The starting design is a 73-residue minibinder modeled against UPF0146 protein MMP0557 from Methanococcales.

Target sequence: MDTVFKYIDENYQNLKNNGLKIAELGIGFYFNNAKKLKDSGFDVIVIDINKNAVLDAKDNGLNAFYDDLFEPNFEIYKNVGLIYSFRPPRDLQPFILKIAKKLNCDLIIKALSGEEPIEELKLVNYQGKPIYVWKRD

Starting binder sequence: RFLVLYFPEEKKIVYIFKEDDDDDALVIIVDEDGRIVFLRKMEIEDVVAVVQRRFEYFSKEARRKLREFVEDN

Co-folded model of the target and the binder:
């Protein structure tokens, strides 16, 4: 449990020193990763097209934005240096990767157990759990 | 620990069971005739995504209960 949080906390501390944000794409109704990152001192934003997800996230103290990942508003991503997505549907993942490439930042995806993510992501075995990473150039 | 969620539009009940010493939860979905139409043990962190994908309408109470059940582990 907490694999995404622990991996980011271990490998991306420089975002804090560089004034860069982390964005969770497709926050849905599960806030644990974003809350733990925020509590650990990262500057976190969260994004969803579901207005109830955005409202619930705001009620839980998260900096949440309504946006459509198929037609992203890049103003929301100002100063974002890392994006991640937790259990995203596979058909959404190419669009998430396009955002990472546009921002020129790393991407981390934790896929649903038993689902294979898009081919462009590289498997990282972190403490016995698979996560999938795309490293910026 | 367990949680029961009723989805009136889809006419289904979701049962989620989690023991304190197990990192996995058991998710059971039952239709209006009482038949099990889904049964799977999964990581507790997968539960929200699995339930979210299967149901379009979520009451505020259902969203809160599901989130709190998963996050309290």
């Amino acid at each position: 449990m907490d694999t995404v949080f622990k991996y980011i906390d271990e490998n991306y501390q420089n975002l804090k020193n560089n004034g860069l944000k982390i964005a969770e794409l497709g926050i849905g109704f599960y806030f644990n990763n974003a809350k733990k990152l925020k509590d650990s001192g990262f500057d976190v934003i969260v994004i969803d097209i579901n207005k109830n997800a955005v409202l619930d996230a705001k009620d839980n103290g998260l900096n949440a934005f309504y946006d459509d990942l198929f037609e992203p508003n890049f103003e929301i991503y100002k100063n974002v240096g890392l994006i991640y997505s937790f259990r995203p549907p596979r058909d959404l993942q190419p669009f998430i990767l396009k955002i990472a490439k546009k921002l020129n930042c790393d991407l981390i995806i934790k896929a649903l157990s038993g689902e294979e993510p898009i081919e462009e992501l590289k498997l990282v075995n972190y403490q016995g759990k698979p996560i999938y990473v795309w490293k910026r150039d | 620990r367990f949680l029961v969620l009723y989805f009136p539009e889809e006419k289904k009940i979701v049962y989620i069971f989690k023991e304190d010493d197990d990192d996995d939860a058991l998710v059971i979905i039952v239709d209006e005739d009482g038949r099990i139409v889904f049964l799977r043990k999964m990581e507790i962190e997968d539960v929200v995504a699995v339930v979210q994908r299967r149901f379009e309408y979520f009451s505020k109470e259902a969203r809160r209960k599901l989130r709190e059940f998963v996050e309290d582990n």

The structures are computed, not measured, so every effect on binding described here is a prediction.

The binder lays two helices across a site formed largely by target loops. On the first helix, Glu45 and Asp46 form salt bridges with the target's Arg87, while Arg53 pairs with the target's Glu115. The binder's Val48, Phe58, Arg63, Arg67 and Val70 gather around an aromatic stretch of the target, Phe29, Tyr30 and Phe31. The starting design is the current lead until a variant outperforms it.

## Trial 1: positions 45, 46 and 71

The binder edits are Glu45 to Lys, Asp46 to Trp and Glu71 to Trp. Glu45 and Asp46 both pair with the target's Arg87, and Asp46 also hydrogen-bonds to its Ser113. Glu71 bonds to the target backbone at Phe31 and Asn32.

The variant underperforms badly in silico, and no reliable pose emerges. A plausible cause is that Arg87 loses both acidic partners on this helix and faces a positive lysine instead.

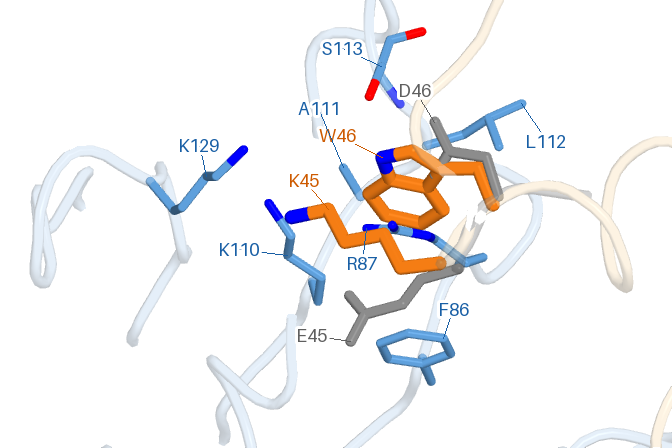
Asp46 to Trp and Glu45 to Lys, overlaid on the earlier pose near target Phe86, Arg87, Leu112 and Ser113, with old side chains gray, new ones orange and target residues blue. Dashes in these pictures mark polar contacts in a single prediction; the text follows the consensus of the predictions, so the two can differ.

## Trial 2: positions 49 and 52

On the binder's first helix, Ala49 changes to Asp and Gln52 to Val. Ala49 rests against the target's Arg87, and Gln52 hydrogen-bonds to the backbone of its Phe29.

By the model, this design is much less likely to bind, and its placement is uncertain. Valine cannot make the glutamine's hydrogen bond, and aspartate may be costly to bury, even beside an arginine.

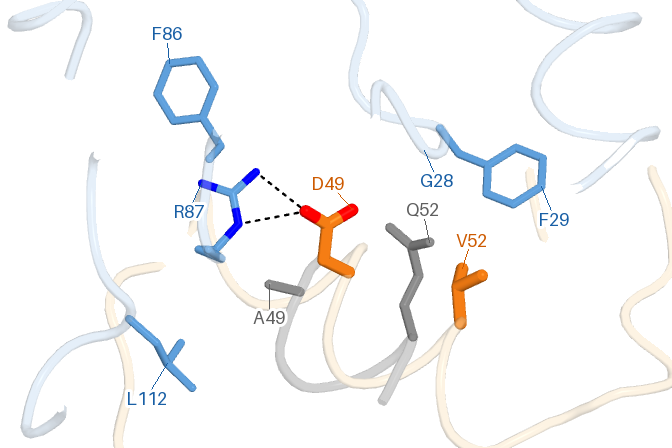
Ala49 to Asp and Gln52 to Val, with target Gly28, Phe29, Phe86 and Arg87.

## Trial 3: positions 40, 53 and 63

Three binder arginines change: Arg40 to Asn, Arg53 to Tyr and Arg63 to Asn. Arg40 has no consistent contact. Arg53 engages the target's Glu115 and Arg87 backbone, while Arg63 lies against its Phe29 and Asn52 and pairs with Asp56.

The set is predicted to be very harmful. There is no dependable pose to inspect, though the neutral replacements cannot preserve the salt bridges.

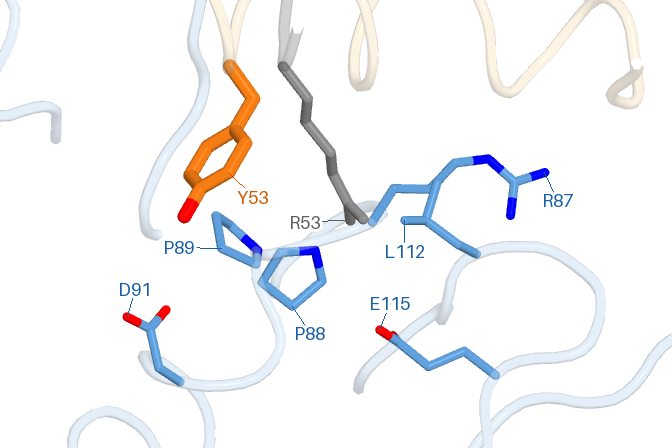
Arg53 to Tyr, with target Arg87, Pro88, Pro89 and Glu115.

## Trial 4: positions 58 and 63

The binder edits are Phe58 to Ile, in the loop between the helices, and Arg63 to Gly, in the second helix. Both old residues contact the target's Phe29, and Arg63 also reaches its Asn52 and Asp56.

This variant outperforms the starting design in silico and becomes the current lead. Ile58 keeps the Phe29 contact and adds a hydrogen bond from its backbone to the target's Asn52, while Gly63 only grazes Phe29. The binder's Lys60 now rests on the target's Asn52 and Leu55. Smaller side chains may let this corner settle closer, making up for the lost salt bridge.

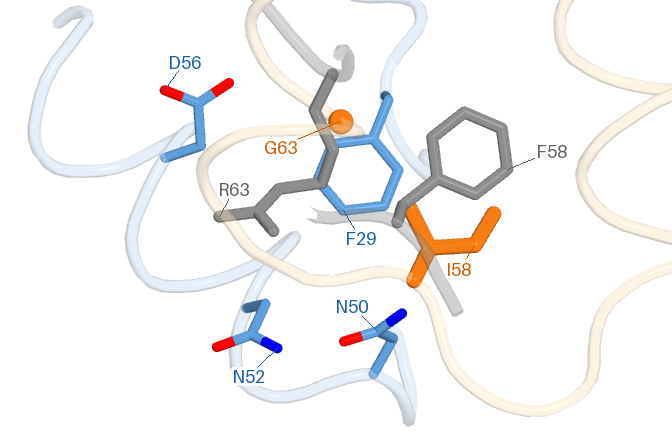
Phe58 to Ile and Arg63 to Gly, with target Phe29, Asn50, Asn52 and Asp56.

## Trial 5: positions 49 and 53

The binder's Ala49 changes to Pro and Arg53 to Lys. Ala49 touches the target's Arg87. Arg53 now bonds to the target backbone at Arg87 and Pro88, besides contacting Leu112 and Glu115.

Binding becomes far less likely by the model, which cannot place the variant with confidence. Proline probably disturbs the helix, and lysine keeps the charge but lacks arginine's broad array of hydrogen-bond donors.

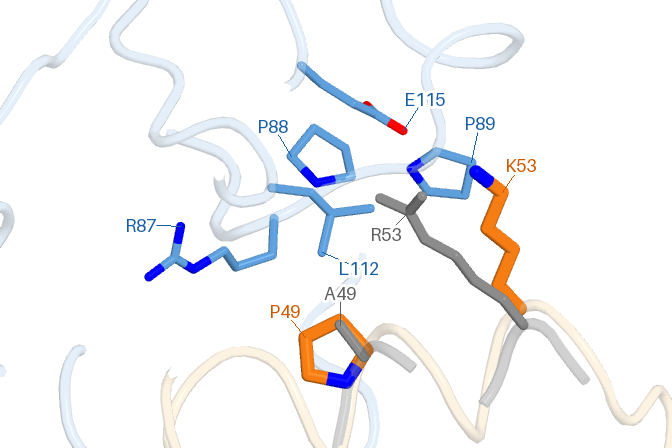
Arg53 to Lys and Ala49 to Pro, with target Arg87, Pro88, Leu112 and Glu115.

## Trial 6: positions 43 and 63

The binder edits are Glu43 to Arg and Gly63 to Asp. Glu43, on a strand, pairs with the target's Arg87, and Gly63 brushes its Phe29.

The pair is predicted to be strongly harmful. The binder adopts a different pose, with Arg43 near the target's Arg90 and Asp63 against its Phe29. Charge repulsion at the strand and crowding at position 63 could both contribute.

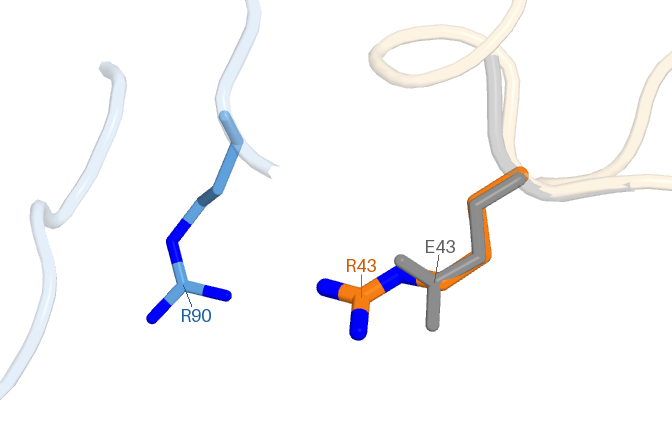
Glu43 to Arg beside target Arg90, with the old binder overlaid on the new pose.

## Trial 7: positions 57 and 71

The binder's Tyr57 changes to Phe and Glu71 to Trp. Tyr57 hydrogen-bonds to the target's Asn52, while Glu71 now only skims its Phe31, Asn32 and Lys35.

In silico, the variant underperforms the current lead by a wide margin. Phe57 has no lasting contact, Trp71 lies against the target's Asn32, and the binder's Glu43 loses its salt bridge. The missing hydroxyl explains the lost bond to Asn52, but these contacts do not clearly explain so large a drop.

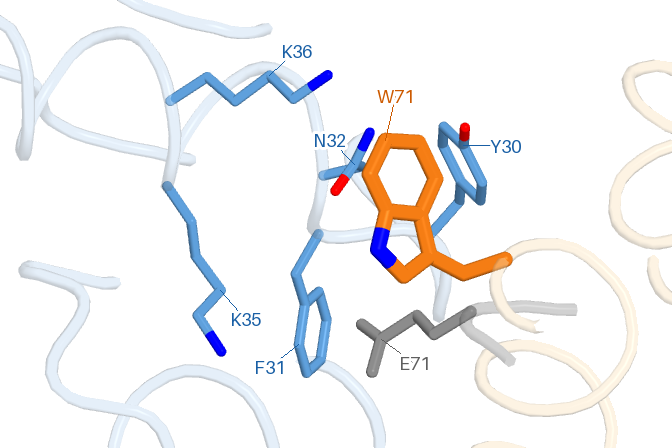
Glu71 to Trp, with target Phe31, Asn32 and Lys35.

## Trial 8: positions 23, 45 and 70

The binder edits are Asp23 to Phe, Glu45 to Asn and Val70 to Ile. Asp23 and Glu45 touch the target's Met1, Glu45 pairs with its Arg87, and Val70 rests on its Tyr30.

The model makes this design less likely to bind. Phe23 finds no steady partner, and Ile70 has only a faint contact with Tyr30. Asn45 hydrogen-bonds to the target's Tyr30 and Met1 backbone, which may be a poor exchange for the salt bridge.

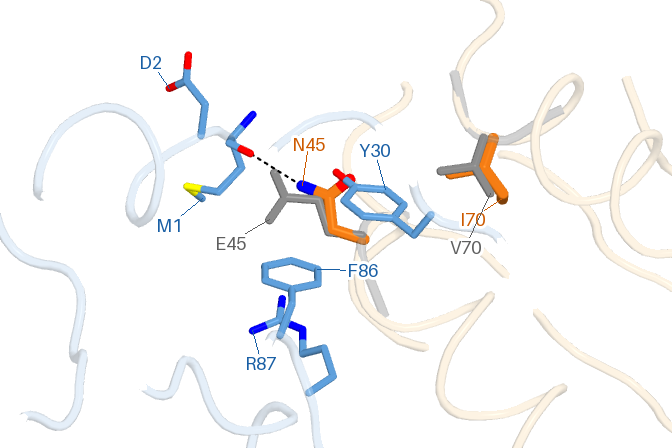
Glu45 to Asn and Val70 to Ile, with target Met1, Tyr30 and Arg87.

## Trial 9: positions 40 and 53

The binder's Arg40 changes to Ala and Arg53 to Tyr. Arg40 just reaches the target's Leu112, whereas Arg53 ties into its Arg87–Pro88 backbone and Glu115.

These edits are predicted to be harmful. Tyr53 leans on the target's Pro88 and Pro89 without the backbone bonds or salt bridge, and the binder's Val50 leaves Leu112. Since Arg40 makes so little contact, position 53 is the likelier cause.

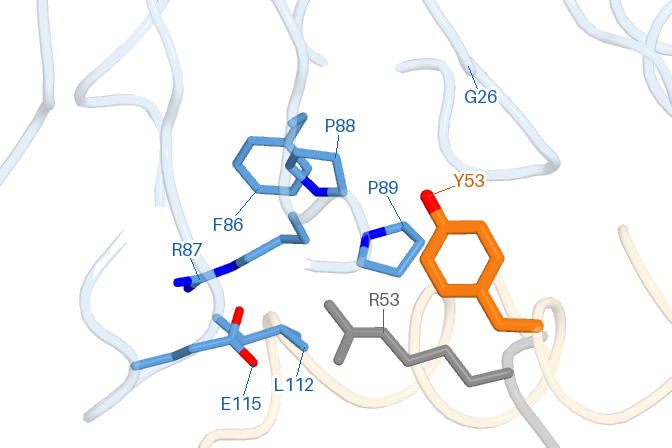
Arg53 to Tyr, with target Arg87, Pro88, Pro89, Leu112 and Glu115.

## Trial 10: positions 33, 56 and 57

Three binder loop residues change: Asp33 to Asn, Glu56 to Met and Tyr57 to Asn. Neither acid has a steady target contact, and Tyr57 bonds to the target's Asn52.

The design is more likely to bind, by the model, and takes over as the current lead. Asn33 stays clear of the target, while Met56 and Asn57 lightly touch its Asn50. The backbone of the binder's Ile58 gains a hydrogen bond to Asn50, suggesting a better-seated loop, though no single edit can be credited. The tyrosine's bond appears dispensable.

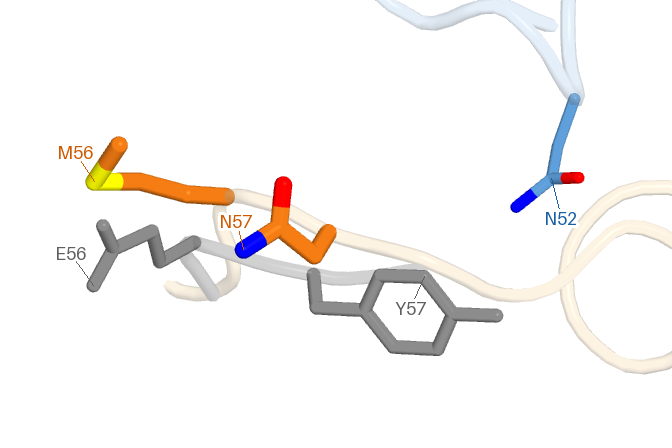
Tyr57 to Asn and Glu56 to Met, with target Asn52.

## Trial 11: positions 46, 52 and 67

The binder edits are Asp46 to Trp, Gln52 to Gly and Arg67 to Phe. Asp46 engages the target's Arg87 and Ser113, and Gln52 bonds to its Phe29 backbone. Arg67 lies against the target's Phe29 and Phe31 and pairs with Asp56.

The result underperforms severely in silico and yields no trustworthy pose. All three edits remove polar links, and two add bulky rings, so the damage may be shared.

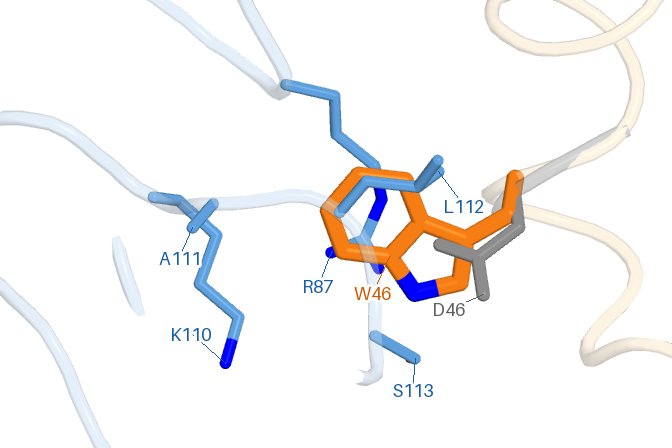
Asp46 to Trp, overlaid on the earlier pose near target Arg87, Leu112 and Ser113.

## Trial 12: positions 53 and 58

The binder's Arg53 changes to Asn and Ile58 to Pro. Arg53 spans the target's Arg87–Pro89 loop, Leu112 and Glu115. Ile58 contacts the target's Phe29 and bonds through its backbone to Asn50 and Asn52.

Binding is less likely, according to the model. Asn53 retains only the Pro89 contact, probably because it is short and uncharged. Pro58 keeps Phe29 and Asn52 but loses the bond to Asn50, consistent with proline's lack of a backbone NH.

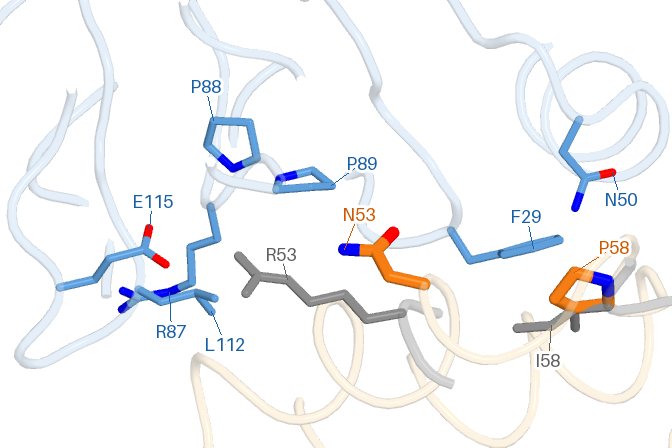
Arg53 to Asn and Ile58 to Pro, with target Phe29, Asn50, Pro89 and Glu115.

## Trial 13: positions 48 and 63

The binder edits are Val48 to Phe and Gly63 back to Arg. Val48 sits against the target's Phe29 and Tyr30, and Gly63 is at the edge of contact with Phe29.

Together they are predicted to be very harmful. Phe48 touches the same rings, and Arg63 recovers its salt bridge with the target's Asp56. Elsewhere, however, the binder's Glu45 loses Arg87, Val50 loses Leu112 and Arg53 loses its bond to Pro88. Added bulk around Phe29 may lever the first helix out of position.

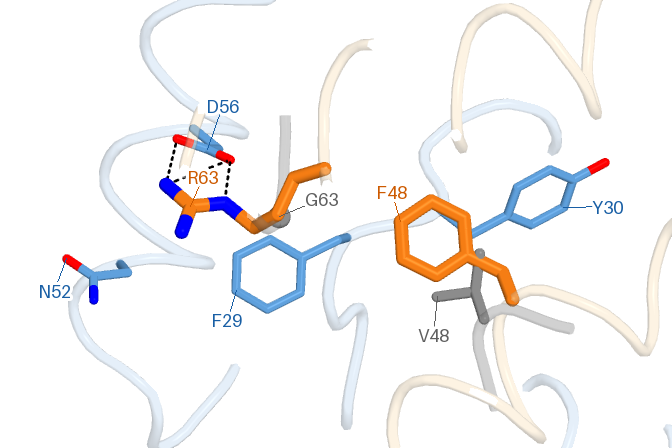
Val48 to Phe and Gly63 to Arg, with target Phe29, Tyr30 and Asp56.

## Trial 14: positions 48 and 49

The binder's Val48 changes to Ile and Ala49 to Tyr. Val48 contacts the target's Phe29 and Tyr30, and Ala49 contacts its Arg87.

The variant outperforms in silico and is the new current lead. Ile48 keeps both aromatic partners, while Tyr49 covers the target's Phe86 as well as Arg87. The binder's Asp46 gains a bond to the Ser113 backbone, and its Arg64 pairs with the target's Asp56, although Glu43 gives up its salt bridge. Fuller packing is a likely reason, with the tyrosine ring using space that alanine leaves empty.

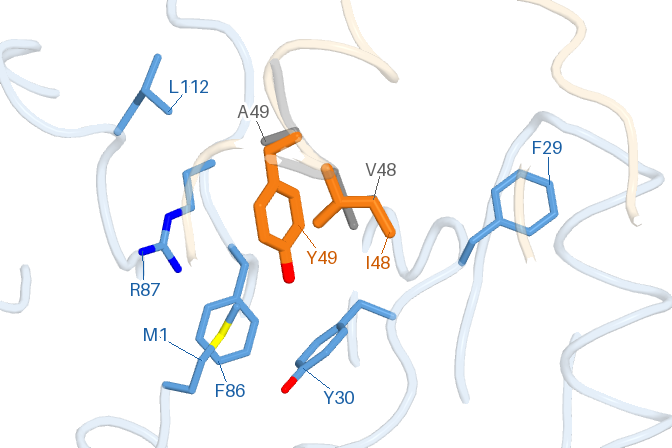
Ala49 to Tyr and Val48 to Ile, with target Phe29, Tyr30, Phe86 and Arg87.

## Trial 15: positions 48 and 63

The binder edits are Ile48 to Arg and Gly63 to Thr. Ile48 nestles against the target's Phe29 and Tyr30, and Gly63 grazes Phe29.

The model finds binding far less likely and offers no reliable placement. Arginine would put a charge into a nonpolar contact, and branched threonine may crowd Phe29.

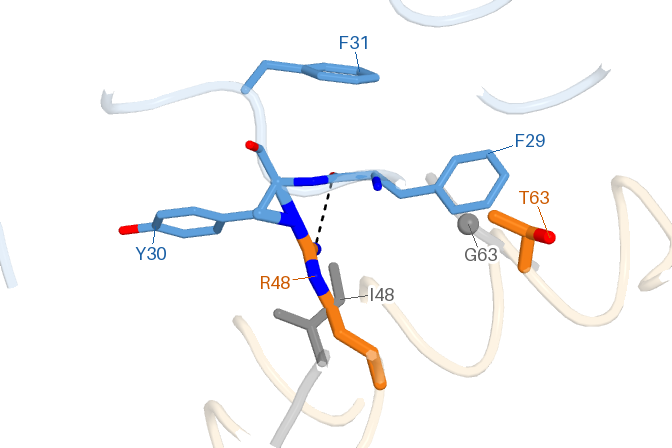
Ile48 to Arg and Gly63 to Thr, with target Phe29, Tyr30 and Phe31.

## Trial 16: positions 53 and 64

The binder's Arg53 changes to Val and Arg64 to Glu. Arg53 pairs with the target's Glu115 and bonds to its Arg87 backbone. Arg64 forms salt bridges with the target's Asp56 and Asp59.

This design underperforms heavily in silico. Val53 touches only the target's Pro89, and Glu64 places a negative charge beside its Asp56. Lost charge pairing on both helices probably accounts for the decline.

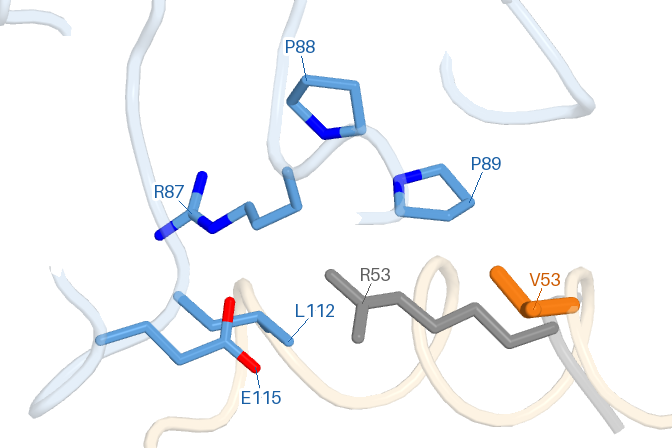
Arg53 to Val, with target Arg87, Pro89, Leu112 and Glu115.

## What the predictions favor

The best design comes from trial 14. It carries Asp33 to Asn, Val48 to Ile, Ala49 to Tyr, Glu56 to Met, Tyr57 to Asn, Phe58 to Ile and Arg63 to Gly. It far outperforms the starting design in silico, and its interface is predicted with confidence.

Final binder sequence: RFLVLYFPEEKKIVYIFKEDDDDDALVIIVDENGRIVFLRKMEIEDVIYVVQRRFMNISKEAGRKLREFVEDN

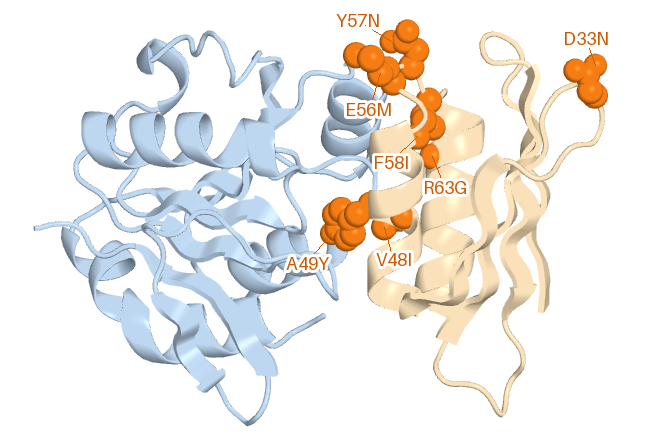
The final complex, with the target pale blue, the binder pale orange and side chains that differ from the start as orange spheres.

Because edits are always combined, these preferences are inferences. On the binder's first helix, the predictions favor acids at 45 and 46 for the target's Arg87, and arginine at 53 for the neighboring backbone and Glu115. Every variant that replaces one of these underperforms in silico. Gln52 supplies a hydrogen bond to the target's Phe29 backbone.

The favored packing uses medium-sized aliphatic residues, Ile48, Ile58 and Val70, against the target's Phe29 and Tyr30, with Val50 on its Leu112. There is room for tyrosine at binder position 49, over the target's Phe86 and Arg87. The binder backbone at 58 should stay free to bond with the target's Asn50 and Asn52. On the second helix, the predictions favor glycine at 63 and positive side chains at 60, 64 and 67, facing the target's Asp56 and Asp59.

The changes to avoid are reversed charges opposite the target's Arg87 or Asp56, tryptophan at binder positions 46 or 71, a large ring or a charge at 48, proline at 49 or 58, and added bulk at 63.